The starting design is a 64-residue minibinder directed at a universal stress family protein from Pseudomonadota. Every structure and outcome described here is computed, and none comes from a binding measurement.

Target sequence: MENPVILVSTDGSELSEKAIVTAAKLAKNLNTCVLGITVVKAKGSETAARTLDDVKDACQRVGVPCEVSEVVGTSIPDAILKVAQERDVRFIVMASRGLGTLGSLFIGSSTQQVLAKADRPVLVVR

Starting design: MDLNLRKAIKFLIDVGFIKKIEDILKIERLDEETFKFETKDGWVAIADAGDKPPQVIELYNLNQ

Backbone model:
Amino acid sequence: MENPVILVSTDGSELSEKAIVTAAKLAKNLNTCVLGITVVKAKGSETAARTLDDVKDACQRVGVPCEVSEVVGTSIPDAILKVAQERDVRFIVMASRGLGTLGSLFIGSSTQQVLAKADRPVLVVR
Amino acid sequence: MDLNLRKAIKFLIDVGFIKKIEDILKIERLDEETFKFETKDGWVAIADAGDKPPQVIELYNLNQ
């Protein structure tokens, strides 16, 4: 893929969908592409495949190239940060919360850890 | 315009949130390093322009 990509992490939640659409729109504005990942304990689940299809669909609707990947890891923030370091990632887009989080005012622990540790910009979508 | 506001605006351009300063409809300073921006197309961004890499800590659309 050309030039630094925009990394988005998704867990299939509605708030993750907003993050995906936002990443796609920003990538279009910057003439680059989206790298969409979902962190899994093991590859091959139909749920993970459907989650990544949502990224492809959103990118297609917006009109930007994308690549998707299942990333195996037990720590969601560490997996995201590792991908950002291994790939040429311009910035990271994340939802403020994941599945199972209460209250709209809280930023989830994975998002907080990425914010604390990232060496590049992080955009948190609400 | 002060340094932190300038950094925040540059950051919004760098991440593709806006193309030019005229795309910004409203600016509200929340503190020394944190600003709330509203764009003409209805997006709201709260940007932290501190010494670390700038971050957008909240991003949403008023129209959803």

The binder lays its fourth strand alongside a target strand. Binder Val56 forms backbone hydrogen bonds with target Val122 and Val124, and binder Leu59 does so with Val124 and Arg126; their side chains rest on target Leu123 and Val125, respectively. At one end of this pairing, binder Pro53 meets target Asp119 and Arg120, and binder Gln55 engages target Leu115. At the other, binder Glu58 and Tyr60 lie against target Arg126, with Glu58 forming a salt bridge.

The binder's first helix adds Phe11 against target Pro121, and Val15 against target Phe91 and Leu123. The backbones of binder Asp14 and Gly16 hydrogen-bond to target Arg90 and Asn29, respectively. Each trial edits the best design so far, called the reference, and is compared with it.

## Trial 1: F11E and V56I

With F11E and V56I together, the design ranks far worse than the start. In the reference, binder Phe11 covers target Pro121 and binder Val56 sits in the strand pairing, but the variant cannot be placed reliably. A carboxylate is probably a poor partner for the proline ring, and isoleucine may crowd the strand, although the two effects cannot be separated.

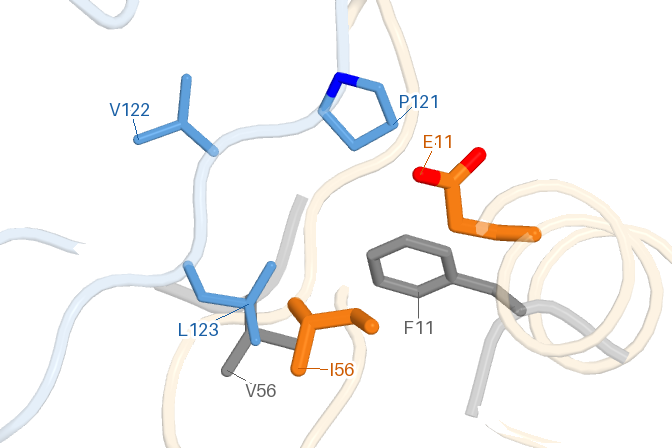
F11E and V56I near target Pro121, Val122 and Leu123, with old side chains in gray, new ones in orange and target residues in blue. In every panel, a dashed line is a polar contact in that particular model; only those that persist from model to model count as bonds in the text.

## Trial 2: L59Q

The L59Q variant is predicted to bind worse. Binder Leu59 combines backbone pairing with a hydrophobic contact to target Val125, whereas the glutamine version has no dependable binding geometry. A polar amide plausibly suits this nonpolar surface less well than leucine does.

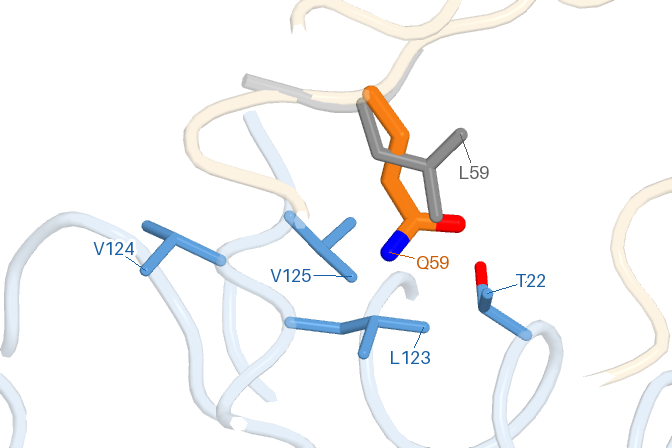
L59Q, with the variant overlaid on the earlier design's pose, beside target Thr22, Leu123, Val124 and Val125.

## Trial 3: Q55W and L59W

Combining Q55W and L59W gives a design that is far inferior by the score. The original residues touch target Leu115 and Val125, respectively; with both replaced, the binder's position is uncertain. Two indole rings may be too bulky for the paired strands to accommodate, but neither edit can be blamed individually.

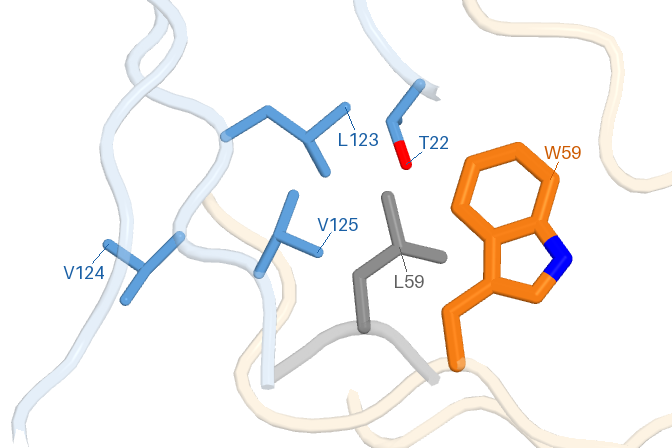
L59W with target Thr22, Leu123, Val124 and Val125.

## Trial 4: G16S

G16S ranks far worse. Binder Gly16, in the loop after the first helix, hydrogen-bonds through its backbone to target Asn29, and no trustworthy complex emerges with serine. Glycine allows backbone angles and close approaches that other residues resist, and either property could matter here.

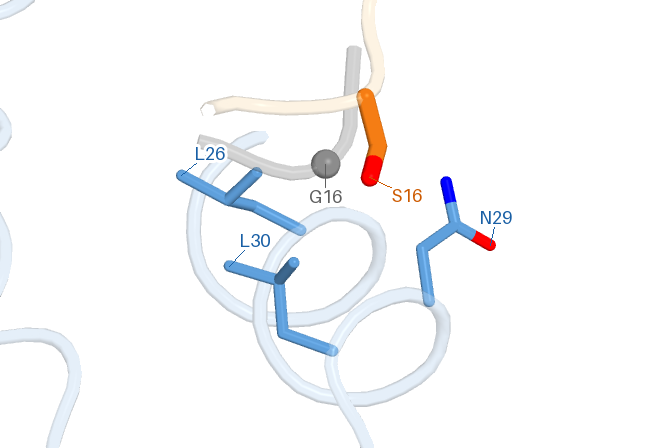
G16S beside target Leu26, Asn29 and Leu30.

## Trial 5: Q55L

With Q55L, the binder is predicted to bind worse. Its Gln55 both rests against target Leu115 and hydrogen-bonds to that residue's backbone, whereas leucine only grazes target Leu115 and Val122. The edit appears to give up a polar contact without gaining useful packing.

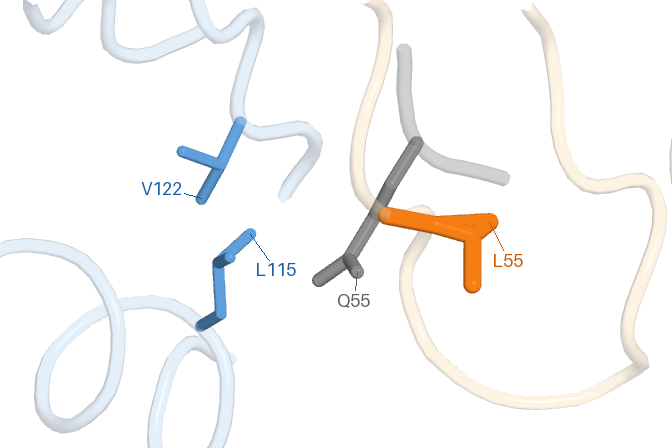
Q55L with target Leu115 and Val122.

## Trial 6: Q64D

Q64D is superior by the score and is carried forward. Neither glutamine nor aspartate at the binder's C terminus holds a lasting contact with the target. Elsewhere, Trp43 on the binder's third strand gains contact with target Thr22, and the hydrogen bond from binder Gln55 moves from the backbone of target Leu115 to that of Val122. The benefit may be indirect, since contacts at the edited position do not explain it.

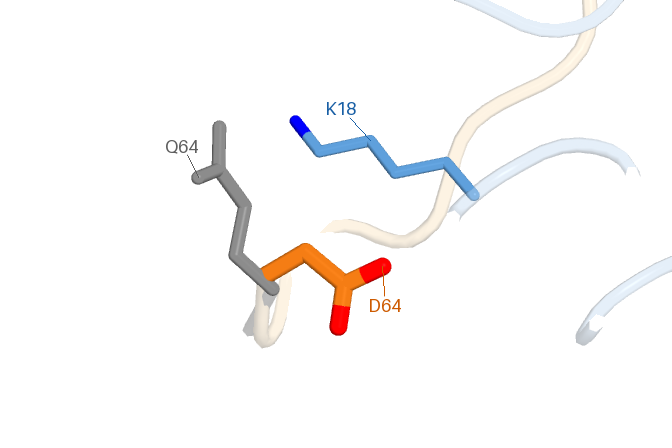
Q64D with target Lys18.

## Trial 7: P53G

Against the new reference, P53G ranks far worse. Binder Pro53 nestles against the target loop of Asp119, Arg120 and Pro121, while the glycine variant lacks a well-defined placement. Proline probably supplies both a packing surface and rigidity just ahead of the binder's pairing strand, and glycine offers neither.

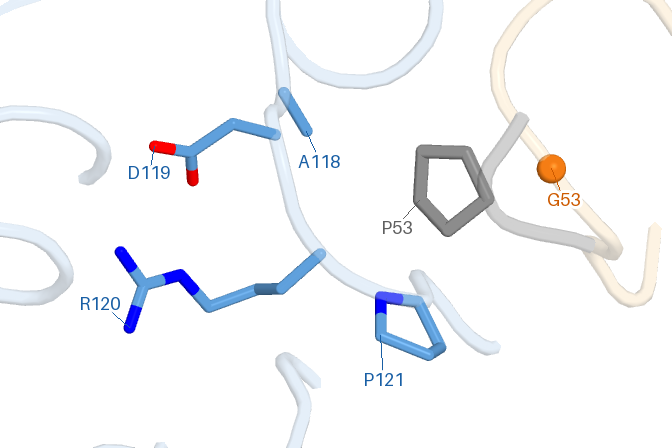
P53G beside target Ala118, Asp119, Arg120 and Pro121.

## Trial 8: Y60I

The Y60I design is predicted to bind far worse. Binder Tyr60 lies against target Arg126, but isoleucine keeps no consistent target contact. Binder Gln55 also loses its hydrogen bond and packing with target Val122, although binder Phe11 gains contact with target Leu123. An aromatic face can interact favorably with arginine's flat, charged group, which may be why a branched aliphatic side chain is a poor substitute.

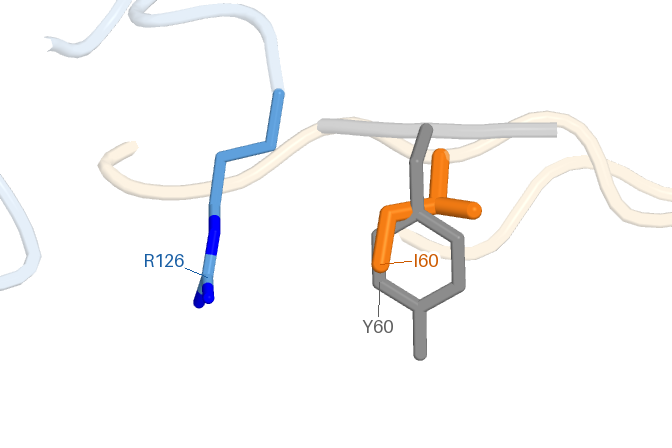
Y60I with target Arg126.

## Trial 9: P53A

By the score, P53A is far inferior. Alanine retains none of proline's steady contacts with target Asp119, Arg120 and Pro121, and binder Gln55 no longer packs against target Val122. Together with the glycine result, this suggests that the proline ring itself matters and that a methyl group cannot stand in for it.

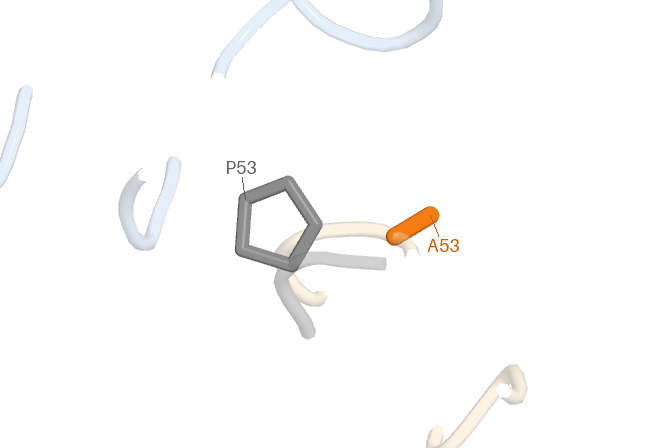
P53A, with the old binder overlaid on the new pose and no target residue near enough to draw.

## Trial 10: Q55V

Q55V ranks worse than the reference. Valine preserves the packing of binder Gln55 against target Leu115 and Val122, but cannot make its side-chain hydrogen bond to the Val122 backbone. As with leucine, the likely cost is the loss of a polar group able to reach the target's main chain.

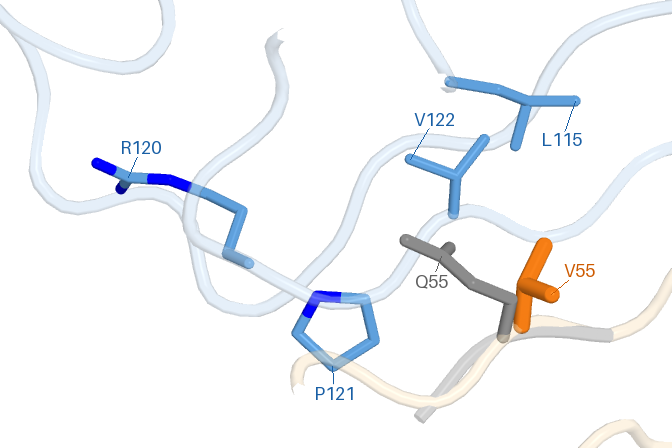
Q55V among target Leu115, Arg120, Pro121 and Val122.

## Trial 11: D14S

The D14S variant is predicted to bind better and becomes the reference. At this position in the binder's first helix, aspartate and serine make the same backbone hydrogen bond to target Arg90. The edit removes a negative charge and shortens the side chain, but the unchanged contact leaves the gain unexplained.

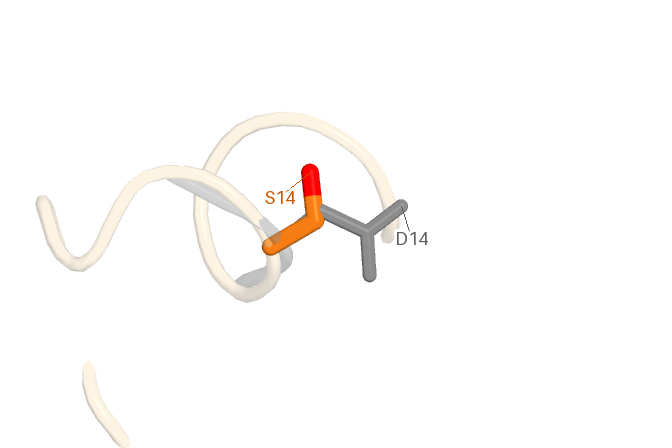
D14S, with no target residue close enough to be shown.

## Trial 12: V56I and L59F

Pairing V56I with L59F makes the design rank far worse. In the reference, both binder positions hydrogen-bond to the target backbone, with Val56 against target Leu123 and Leu59 against target Thr22, Leu123 and Val125. The variant has no reliably modelled arrangement. Both edits remain hydrophobic, so added bulk or altered shape at either site is a plausible cause.

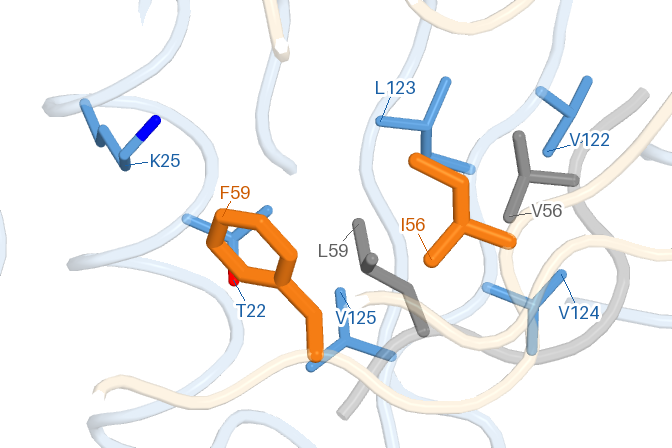
V56I and L59F with target Thr22, Lys25 and Val122 through Val125.

## Trial 13: F17L and D31S

Together, F17L and D31S are superior by the score, and both are kept. In the loop after the binder's first helix, Phe17 only brushes target Leu26, whereas Leu17 settles against it. Binder position 31 has no persistent target contact before or after. Binder Trp43 also gains contact with target Lys25, while binder Leu59 loses target Thr22. A closer fit between the two leucines could account for the improvement, but neither edit is tested alone.

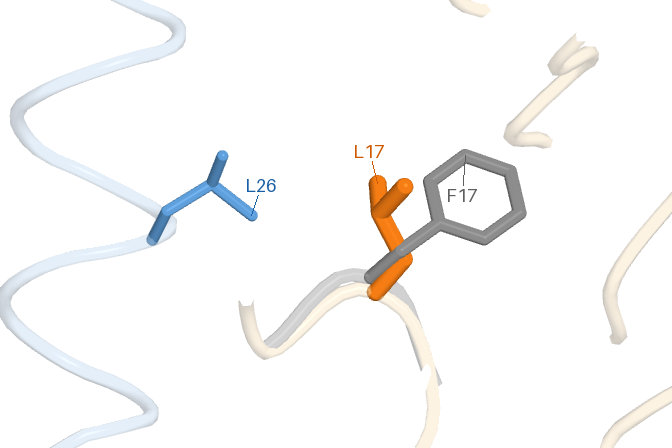
F17L beside target Leu26.

## Trial 14: G16H and V56I

The design carrying G16H and V56I is predicted to bind far worse. Binder His16 leans on target Asn29 and Leu30 but lacks glycine's backbone hydrogen bond to Asn29. Binder Ile56 keeps valine's strand pairing and its contact with target Leu123. Meanwhile, binder Leu17, Trp43 and Leu59 lose their packing against target Leu26, Lys25 and Leu123, respectively. Histidine may push the binder away from the target helix, although a contribution from V56I cannot be excluded.

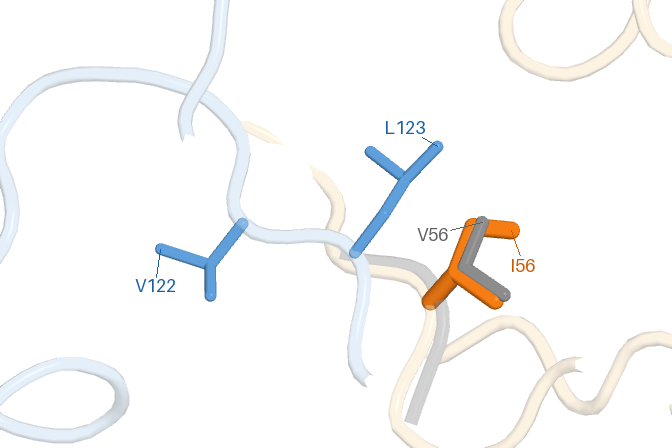
V56I with target Val122 and Leu123.

## Trial 15: V15L

V15L ranks about level with the reference and is not adopted. Either side chain at this binder helix position contacts target Phe91 and Leu123. This hydrophobic patch seems to accept a slightly larger residue without rewarding it.

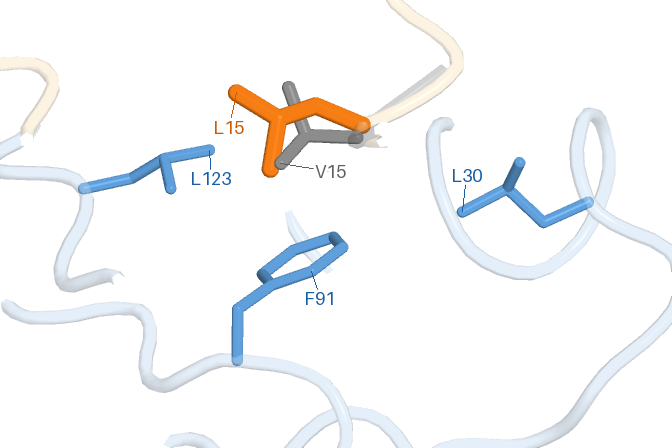
V15L among target Leu30, Phe91 and Leu123.

## Trial 16: I13A

I13A leaves predicted binding essentially unchanged, so the reference stands. Ile13, in the binder's first helix, makes only marginal contact with target Leu30, as does alanine. The larger side chain therefore appears to add little to the interface.

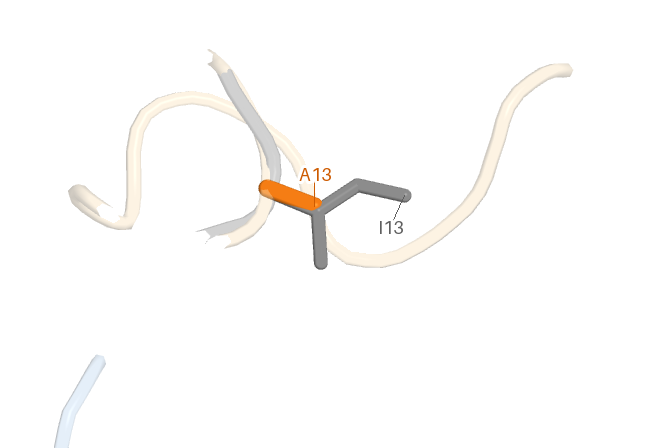
I13A, with no target residue within drawing distance.

## Trial 17: F11L and L17D

With F11L and L17D, the design is far inferior by the score. The reference sets binder Phe11 against target Pro121 and binder Leu17 against target Leu26, while the variant's placement is unresolved. Removing the aromatic ring and putting a charge beside a hydrophobic residue could each be costly, and this trial does not distinguish them.

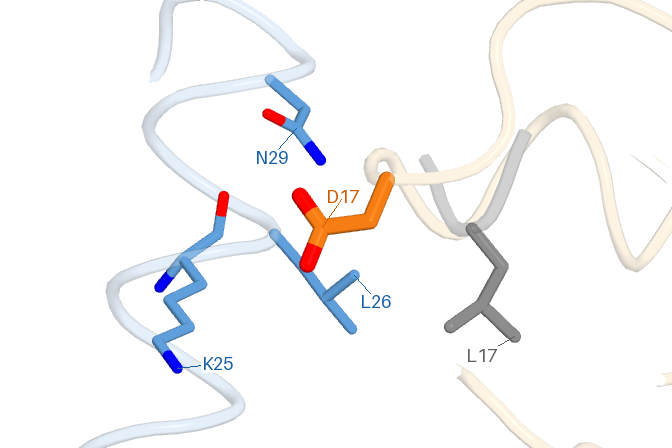
L17D, with the variant overlaid on the earlier design's pose, near target Lys25, Leu26 and Asn29.

## The final design and what the target favors

The best design overall is that of trial 13, which carries D14S, F17L, D31S and Q64D. It ranks far better than the start, and its interface is predicted with confidence.

Final design: MDLNLRKAIKFLISVGLIKKIEDILKIERLSEETFKFETKDGWVAIADAGDKPPQVIELYNLND

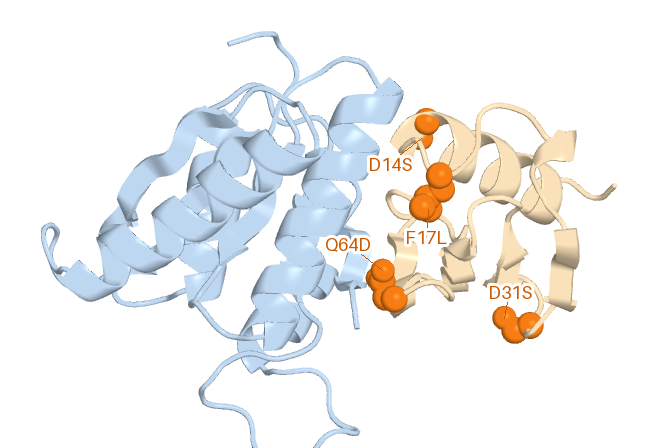
The whole final complex, with the target in pale blue, the binder in pale orange and side chains that differ from the start as orange spheres.

The predictions favor a binder strand that pairs with the target backbone from Val122 to Arg126, carrying modest aliphatic side chains, Val56 and Leu59, against target Leu123 and Val125. Glutamine is disfavored at binder position 59. Larger residues at 56 and 59 occur only in poorly ranked double edits, so their individual costs remain uncertain. At one end of the strand, the predictions prefer binder Pro53 to glycine or alanine against the target loop, and binder Gln55 to leucine or valine, although the final model shows Gln55 only packing against target Leu115. At the other end, they prefer aromatic Tyr60 to isoleucine beside target Arg126, whose salt bridge with binder Glu58 persists but is untested.

Around the binder's first helix, the favored pattern is Phe11 on target Pro121, valine or leucine at position 15 on target Phe91 and Leu123, Gly16 beside target Asn29, and Leu17 on target Leu26. The evidence for binder positions 11 and 17 comes from paired edits. Binder Trp43, never edited, adds packing against target Thr22 and Lys25, while binder Ser14, Ser31 and Asp64 are retained without steady side-chain contacts to the target. Overall, the predictions favor keeping the interface proline and glycine, matching nonpolar patches with hydrophobic side chains, and avoiding extra bulk along the paired strand.